The target is the YgjP-like metallopeptidase domain-containing protein from Clostridioides difficile.

Target sequence: MKDILKKWYKSESEKIVIEKLQKLKNKSEIMNSLTPACIKVKEQNKRWGSCTSKGNIYINSKISMTRPKSIEYILVHEFSHLVHMNHSKEFYKFVGRIMPSYKEEEVWLKNNSYKLKL

Starting nanobody, numbered sequentially along the chain: QVQLVESGGGSVQAGGSLRLSCAASGSVSSLGGMGWFRQAPGKEREGVAALRTSDGSTYYANSVKGRFTVSLDNAKNTVYLQMNSLKPEDTALYYCAAIRVRLKRPTLNPPYPYWGQGTQVTVSA

Co-folded model of the target and the binder:
Amino acid sequence: MKDILKKWYKSESEKIVIEKLQKLKNKSEIMNSLTPACIKVKEQNKRWGSCTSKGNIYINSKISMTRPKSIEYILVHEFSHLVHMNHSKEFYKFVGRIMPSYKEEEVWLKNNSYKLKL
Amino acid sequence: QVQLVESGGGSVQAGGSLRLSCAASGSVSSLGGMGWFRQAPGKEREGVAALRTSDGSTYYANSVKGRFTVSLDNAKNTVYLQMNSLKPEDTALYYCAAIRVRLKRPTLNPPYPYWGQGTQVTVSA
């Protein structure tokens, strides 16, 4: 029973990621130009997403539980790690080139998803 | 991490040729794209050429099409910019830049994070 529900949530989150990512690529040439090694949805306890140094992006299966604008920011955040691995000034400048409103979403996520971080 | 060192700059008469080199430290196979930029005195830096490392495909700014060729030597971890039929307006400091992420196409669109120090090219009338 629980395994069936977890598989269903993962499948729904994968659909959301595909749809949101395509919309991001349509409106951002920077996003459209970047190709990760892989994008996978998985259950995570502490983070909304992650990006490895090899370009593997993992998105939390719980992203269906947050608002669309925050899903957008999570994706932009992880794609920006393909270029800037650390949360440097350069990283956030890169994020801001793609999504100028990103600070609003940082605040919203901090206030509304206290268990999960970026 | 990626370090880039340009060489091959110099002075040449109009109509002449120069070949710039950009030696990359680290793994060139982890680079997704490489590009050449230039900045003339008093002007903004502009893109010149791009190369996508996955398939060797290229892009050129209109001002250099047919005159400049970018290429990659995997064995030497070196990218070249062959500049033919040089004009005085090609006078600039030339920079090599690189990005590690795979690119959908040869492009200079995303801000590139790795840069060389530049090599001067001067073309006399």

All structures and binding outcomes here are computed predictions, and none has been measured experimentally.

## Candidate 1: T107S + P110R

T107S + P110R is predicted to be strongly deleterious. Both mutations lie in the nanobody's CDR3 loop, where T107 grazes the target's S33 and P110 rests against it. The candidate has no reliable modelled placement on the target, so there are no new contacts to inspect, and the two mutations cannot be judged separately. The starting nanobody remains the working design.

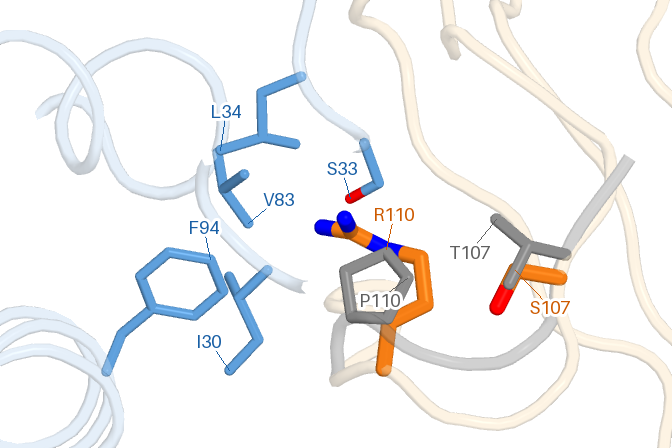
T107S + P110R overlaid on the earlier pose, with old side chains in gray, new ones in orange and target residues, including I30, S33 and L34, in blue. In every panel, a dashed line is a polar contact in that particular model; the text follows the consensus of the predictions, so the two can differ.

## Candidate 2: P110Y + P111I

With P110Y + P111I, predicted affinity decreases sharply. The binder's P110 lies against the target's S33, and P111 against its hydrophobic I30 and F94. Replacing both prolines adds bulk and frees the backbone at consecutive positions. Either effect could explain why no credible complex emerges, and the pair is dropped.

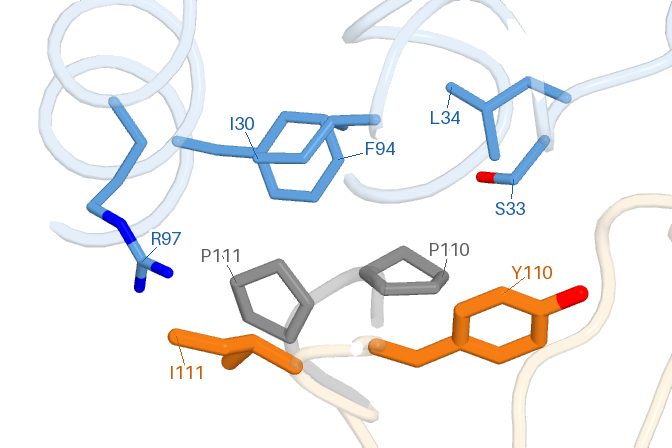
P110Y + P111I superimposed on the earlier pose, with target residues I30, S33 and F94.

## Candidate 3: P113A

P113A is computed to be highly unfavorable, and is set aside. This CDR3 proline makes a nonpolar contact with V83 in a target helix, whereas the alanine variant finds no dependable binding position. Alanine offers less surface and less backbone restraint, and either loss may matter.

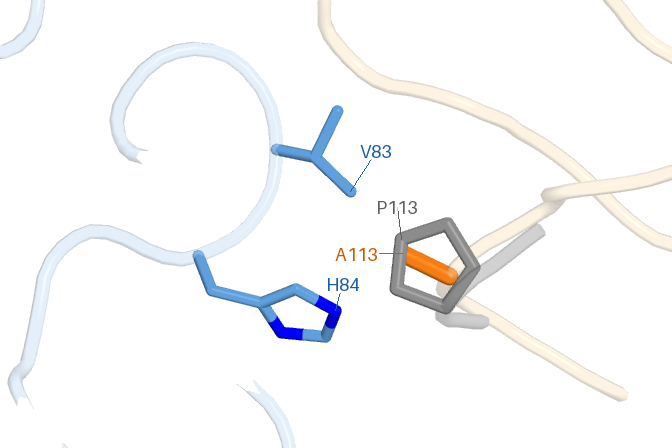
P113A placed on the earlier pose, beside the target's V83 and H84.

## Candidate 4: L103P

L103P is predicted to be very harmful, so the leucine stays. It only brushes the target's S33, L34 and T35, but its binder neighbors R102 and K104 form backbone hydrogen bonds with the backbone of T35 and S33. A proline between them could distort that pairing, though the modelled complex is too uncertain to show this.

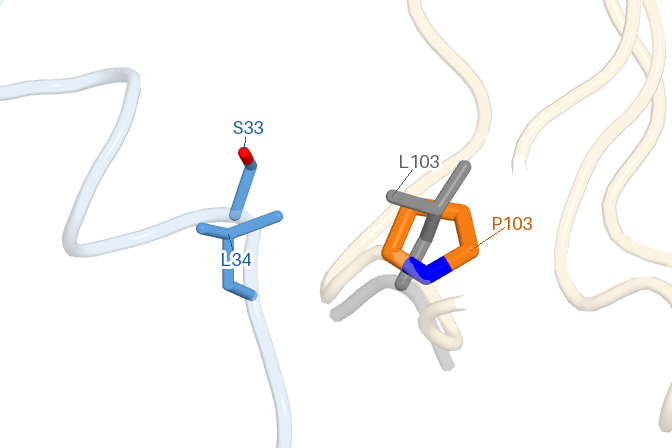
L103P overlaid on the earlier pose, with the target's S33 and L34.

## Candidate 5: K104R + N109G

Predicted affinity decreases steeply with K104R + N109G, and neither mutation is kept. In CDR3, K104 hydrogen-bonds to the target's N32 and pairs with the backbone of S33, while N109 lies against the target's E29 and hydrogen-bonds to the backbone of I30. Arginine changes the shape of one polar side chain and glycine removes the other. No trustworthy placement results, and this candidate cannot apportion the loss.

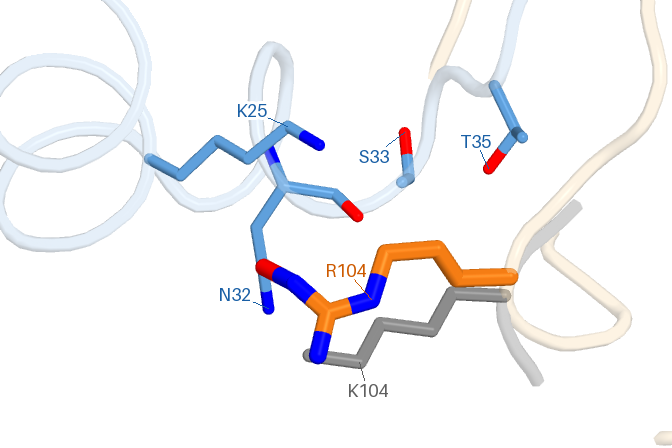
K104R, one mutation of the pair, with target residues N32, S33 and T35.

## Candidate 6: P113S

P113S is predicted to be severely deleterious and is discarded. Serine puts a small polar group where the binder's proline meets the target's hydrophobic V83, and the complex becomes uncertain. Since alanine fares similarly, losing the ring is a likelier cause than gaining a hydroxyl.

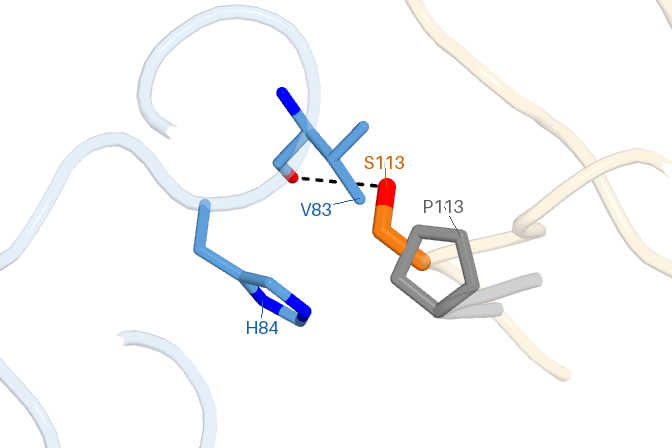
P113S next to the target's V83 and H84.

## Candidate 7: R102F

R102F is computed to be very unfavorable, leaving the working design unchanged. The binder's R102 lies along T35 in a target loop, joined to it by a hydrogen bond between their backbones. Phenylalanine could in principle keep that bond, yet no convincing complex forms. A rigid aromatic ring may suit this spot less than a flexible, charged chain.

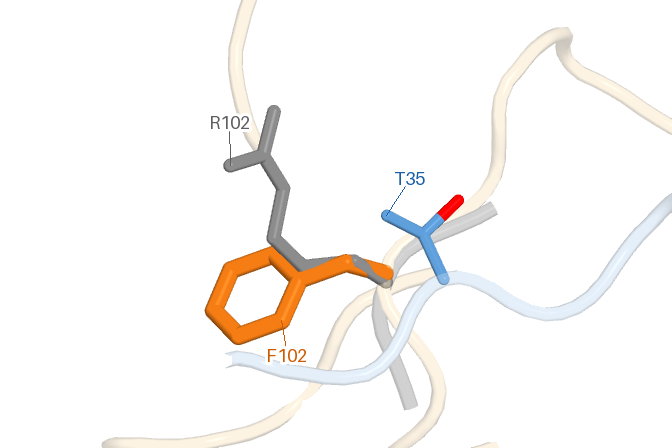
R102F superimposed on the earlier pose, with the target's T35.

## Candidate 8: P110S

For P110S, predicted affinity decreases greatly, and the proline is retained. The binder's P110 sits against the target's S33, but with serine the nanobody cannot be placed reliably. A short polar side chain may offer too little to repay the lost contact and stiffness.

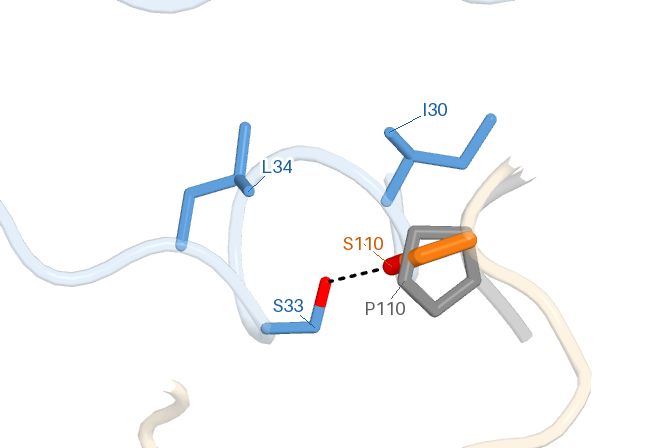
P110S with the target's I30, S33 and L34.

## Candidate 9: P113V

P113V is predicted to be highly harmful and is not adopted. Valine is nonpolar and close to proline in size, so it seems a reasonable partner for the target's V83, yet it yields no well-defined complex. This suggests that proline's shape or backbone restraint matters beyond its hydrophobicity.

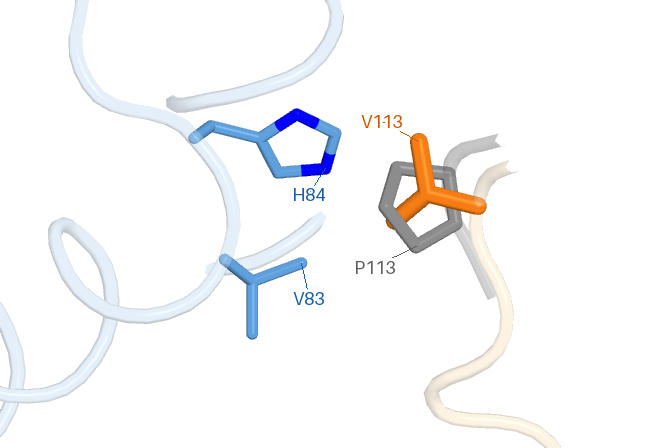
P113V beside target residues V83 and H84.

## Candidate 10: I99L + P113L

I99L + P113L is computed to be strongly unfavorable, and both are dropped. These CDR3 positions face the target's V83, which I99 touches lightly and P113 more fully. The leucines preserve nonpolar character, but the placement is unreliable. Losing P113 could be enough, given the single mutations there, so little can be said of I99L.

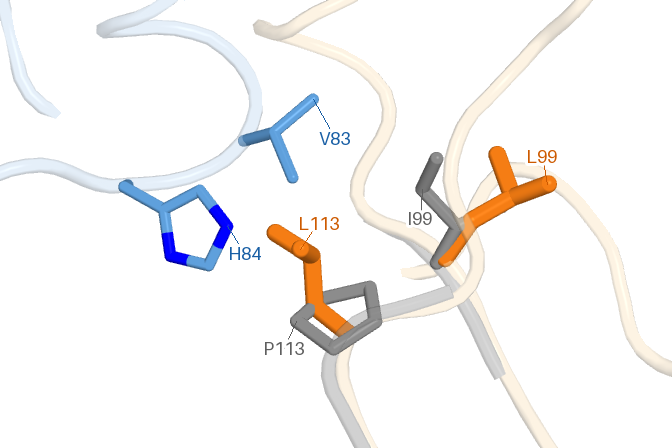
I99L + P113L overlaid on the earlier pose, near the target's V83 and H84.

## Candidate 11: L103S

L103S brings a large decrease in predicted affinity and is rejected. The complex loses definition even though the binder's L103 only skims the target's S33, L34 and T35. Such light contacts do not explain the size of the effect, although the leucine may help support the loop's shape.

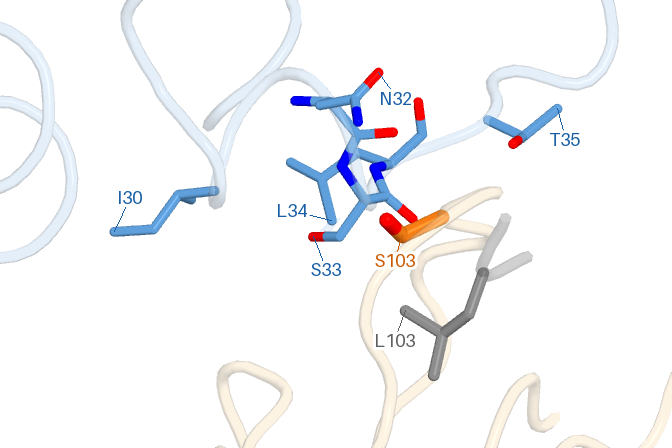
L103S placed on the earlier pose, with target residues S33, L34 and T35.

## Candidate 12: K104R

On its own, K104R is predicted to be strongly deleterious, so lysine stays. Arginine keeps the positive charge, but the binder's hydrogen bonds to the target's N32 and S33 give way to an uncertain complex. Its broader tip may fit poorly here. This mutation could account for candidate 5, leaving the effect of N109G unknown.

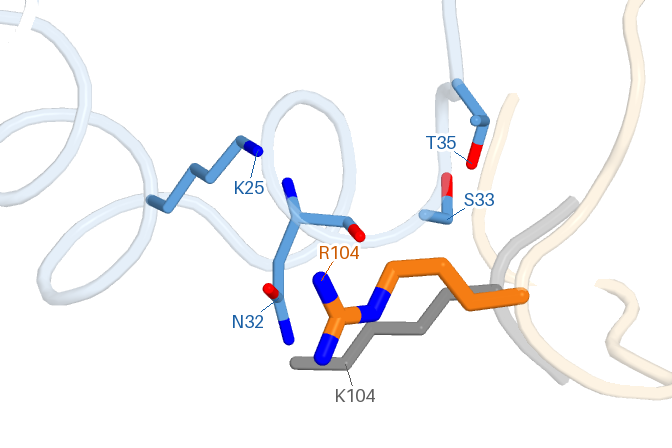
K104R with the target's N32, S33 and T35.

## Candidate 13: L103W + P113W

L103W + P113W is predicted to be very harmful and is not carried forward. Bulky tryptophans replace the binder's light contact with the target's S33, L34 and T35 and its proline contact with V83. No dependable placement remains. Crowding is plausible, but smaller replacements at each position also fare badly, so bulk need not be the cause.

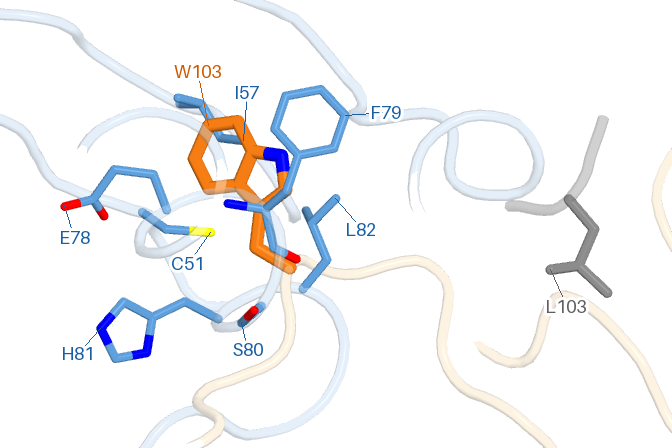
L103W, one mutation of the pair, overlaid on the earlier pose, with target residues including F79, H81 and L82.

## Candidate 14: R102G + P111A

Predicted affinity decreases heavily for R102G + P111A, which is set aside. Glycine removes the binder side chain that lies against the target's T35, and alanine shrinks the one meeting I30 and F94. Both also loosen the CDR3 backbone. Either mutation might be why no credible complex is found.

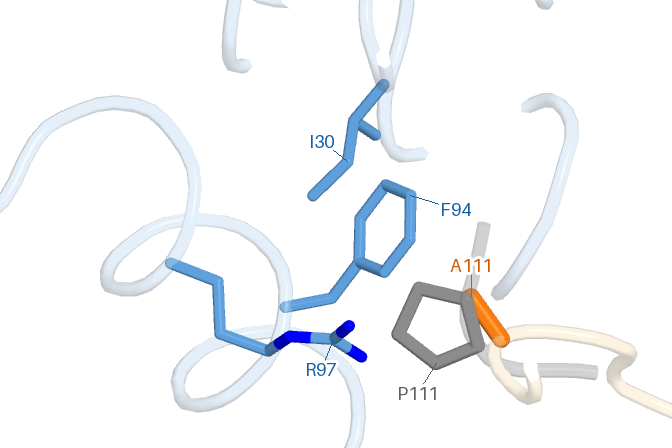
P111A, one mutation of the pair, with the target's I30, F94 and R97.

## Candidate 15: I99V + P110V

I99V + P110V is computed to be highly unfavorable, so the starting nanobody is still the working design. One valine shortens a binder side chain that just reaches the target's V83, and the other replaces the proline against S33. The resulting placement is too doubtful to reveal which matters more.

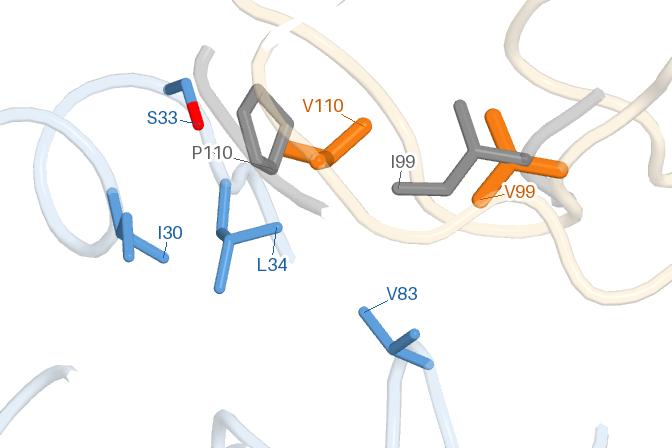
I99V + P110V with target residues I30, S33 and V83.

## Candidate 16: P111V

P111V is predicted to be beneficial, and this candidate becomes the working design. The binder's V111 keeps the contact with the target's I30 but gives up F94. Next door, P110 leaves the target's S33, settles against R97 and gains a backbone hydrogen bond to it. The binder's V101 also loses contact with the target's L34.

A plausible reading is that valine maintains a nonpolar contact while letting the loop resettle toward R97. Isoleucine and alanine were tested here only alongside other mutations, so those candidates do not show that valine is unique.

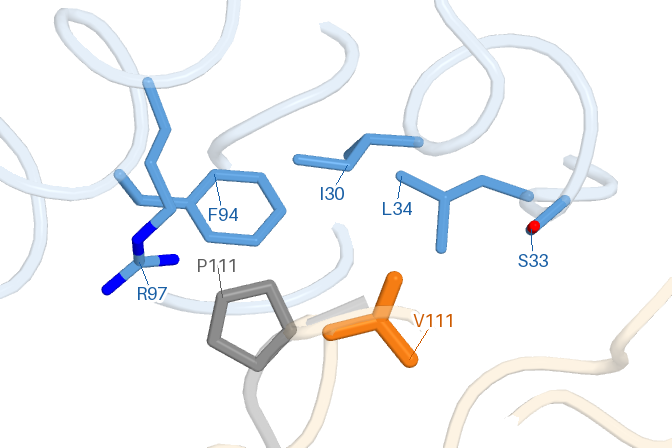
P111V with the target's I30, F94 and R97.

## Candidate 17: R105F + P110K

With R105F + P110K, predicted affinity increases greatly, and both join V111 in the working design. The binder's R105 began in a salt bridge with the target's E29, but after P111V it only grazes E29 and N32. F105 instead lies against the target's N32 and S33 and makes a backbone hydrogen bond to S33.

The binder's K110 forms a salt bridge with E29. It keeps the proline's contact with the target's I30 and its backbone hydrogen bond to R97, though it no longer rests against R97. Elsewhere, the binder's L103 and L108 gain contacts with the target's L34 and E29 respectively, while K104 loses its hydrogen bond to N32.

Lysine plausibly suits this spot because its carbon chain can lie along I30 while its charged tip reaches E29. Neither mutation was tested alone, so the gain belongs to the pair. Arginine at 110 fared badly in candidate 1 with different neighbors, so positive charge is no guarantee.

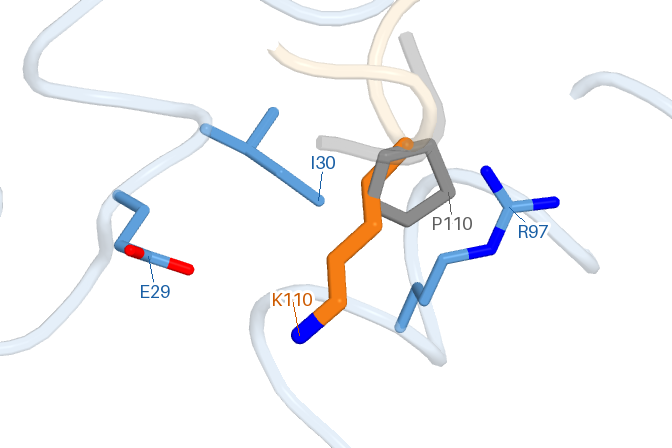
P110K, one mutation of the pair, with the target's E29, I30 and R97.

## What the predictions favor

The best design overall is candidate 17, carrying R105F + P110K + P111V. Its predicted binding is far better than that of the starting nanobody, although confidence in the modelled interface is only moderate.

Final sequence: QVQLVESGGGSVQAGGSLRLSCAASGSVSSLGGMGWFRQAPGKEREGVAALRTSDGSTYYANSVKGRFTVSLDNAKNTVYLQMNSLKPEDTALYYCAAIRVRLKFPTLNKVYPYWGQGTQVTVSA

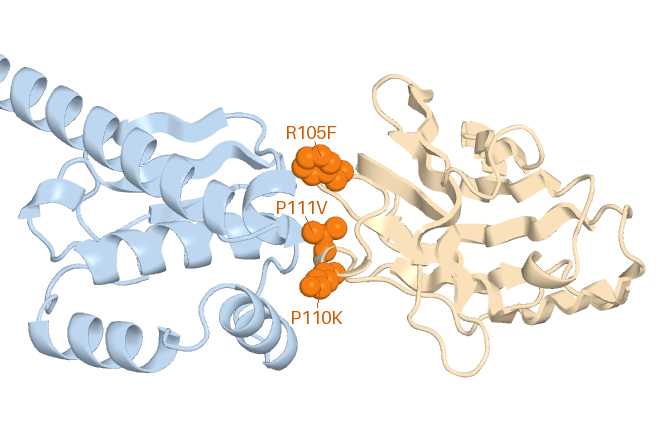
The whole final complex, with the target in pale blue, the binder in pale orange and side chains that differ from the start as orange spheres.

CDR3 carries the modelled interface. The predictions favor a stretch that pairs its backbone with the target's T35 and S33, through arginine at binder position 102 and lysine at 104. Between them, leucine at 103 meets the target's L34, and phenylalanine at 105 covers its N32 and S33.

The target's acidic E29 is served by a flexible, positively charged lysine at binder position 110, whose backbone also bonds to the target's R97, with leucine at 108 lying against E29. The target's hydrophobic I30, L82 and V83 are matched by compact nonpolar residues: valine at 111, valine at 101 and proline at 113 respectively.

The predictions argue against replacing the binder's P113, putting proline or serine at 103, putting phenylalanine at 102, or even exchanging K104 for arginine. These warnings all come from the starting loop and may depend on it. Its prolines also need to be judged individually, since every replacement tried at 113 is computed to be unfavorable, while the favored design replaces both 110 and 111.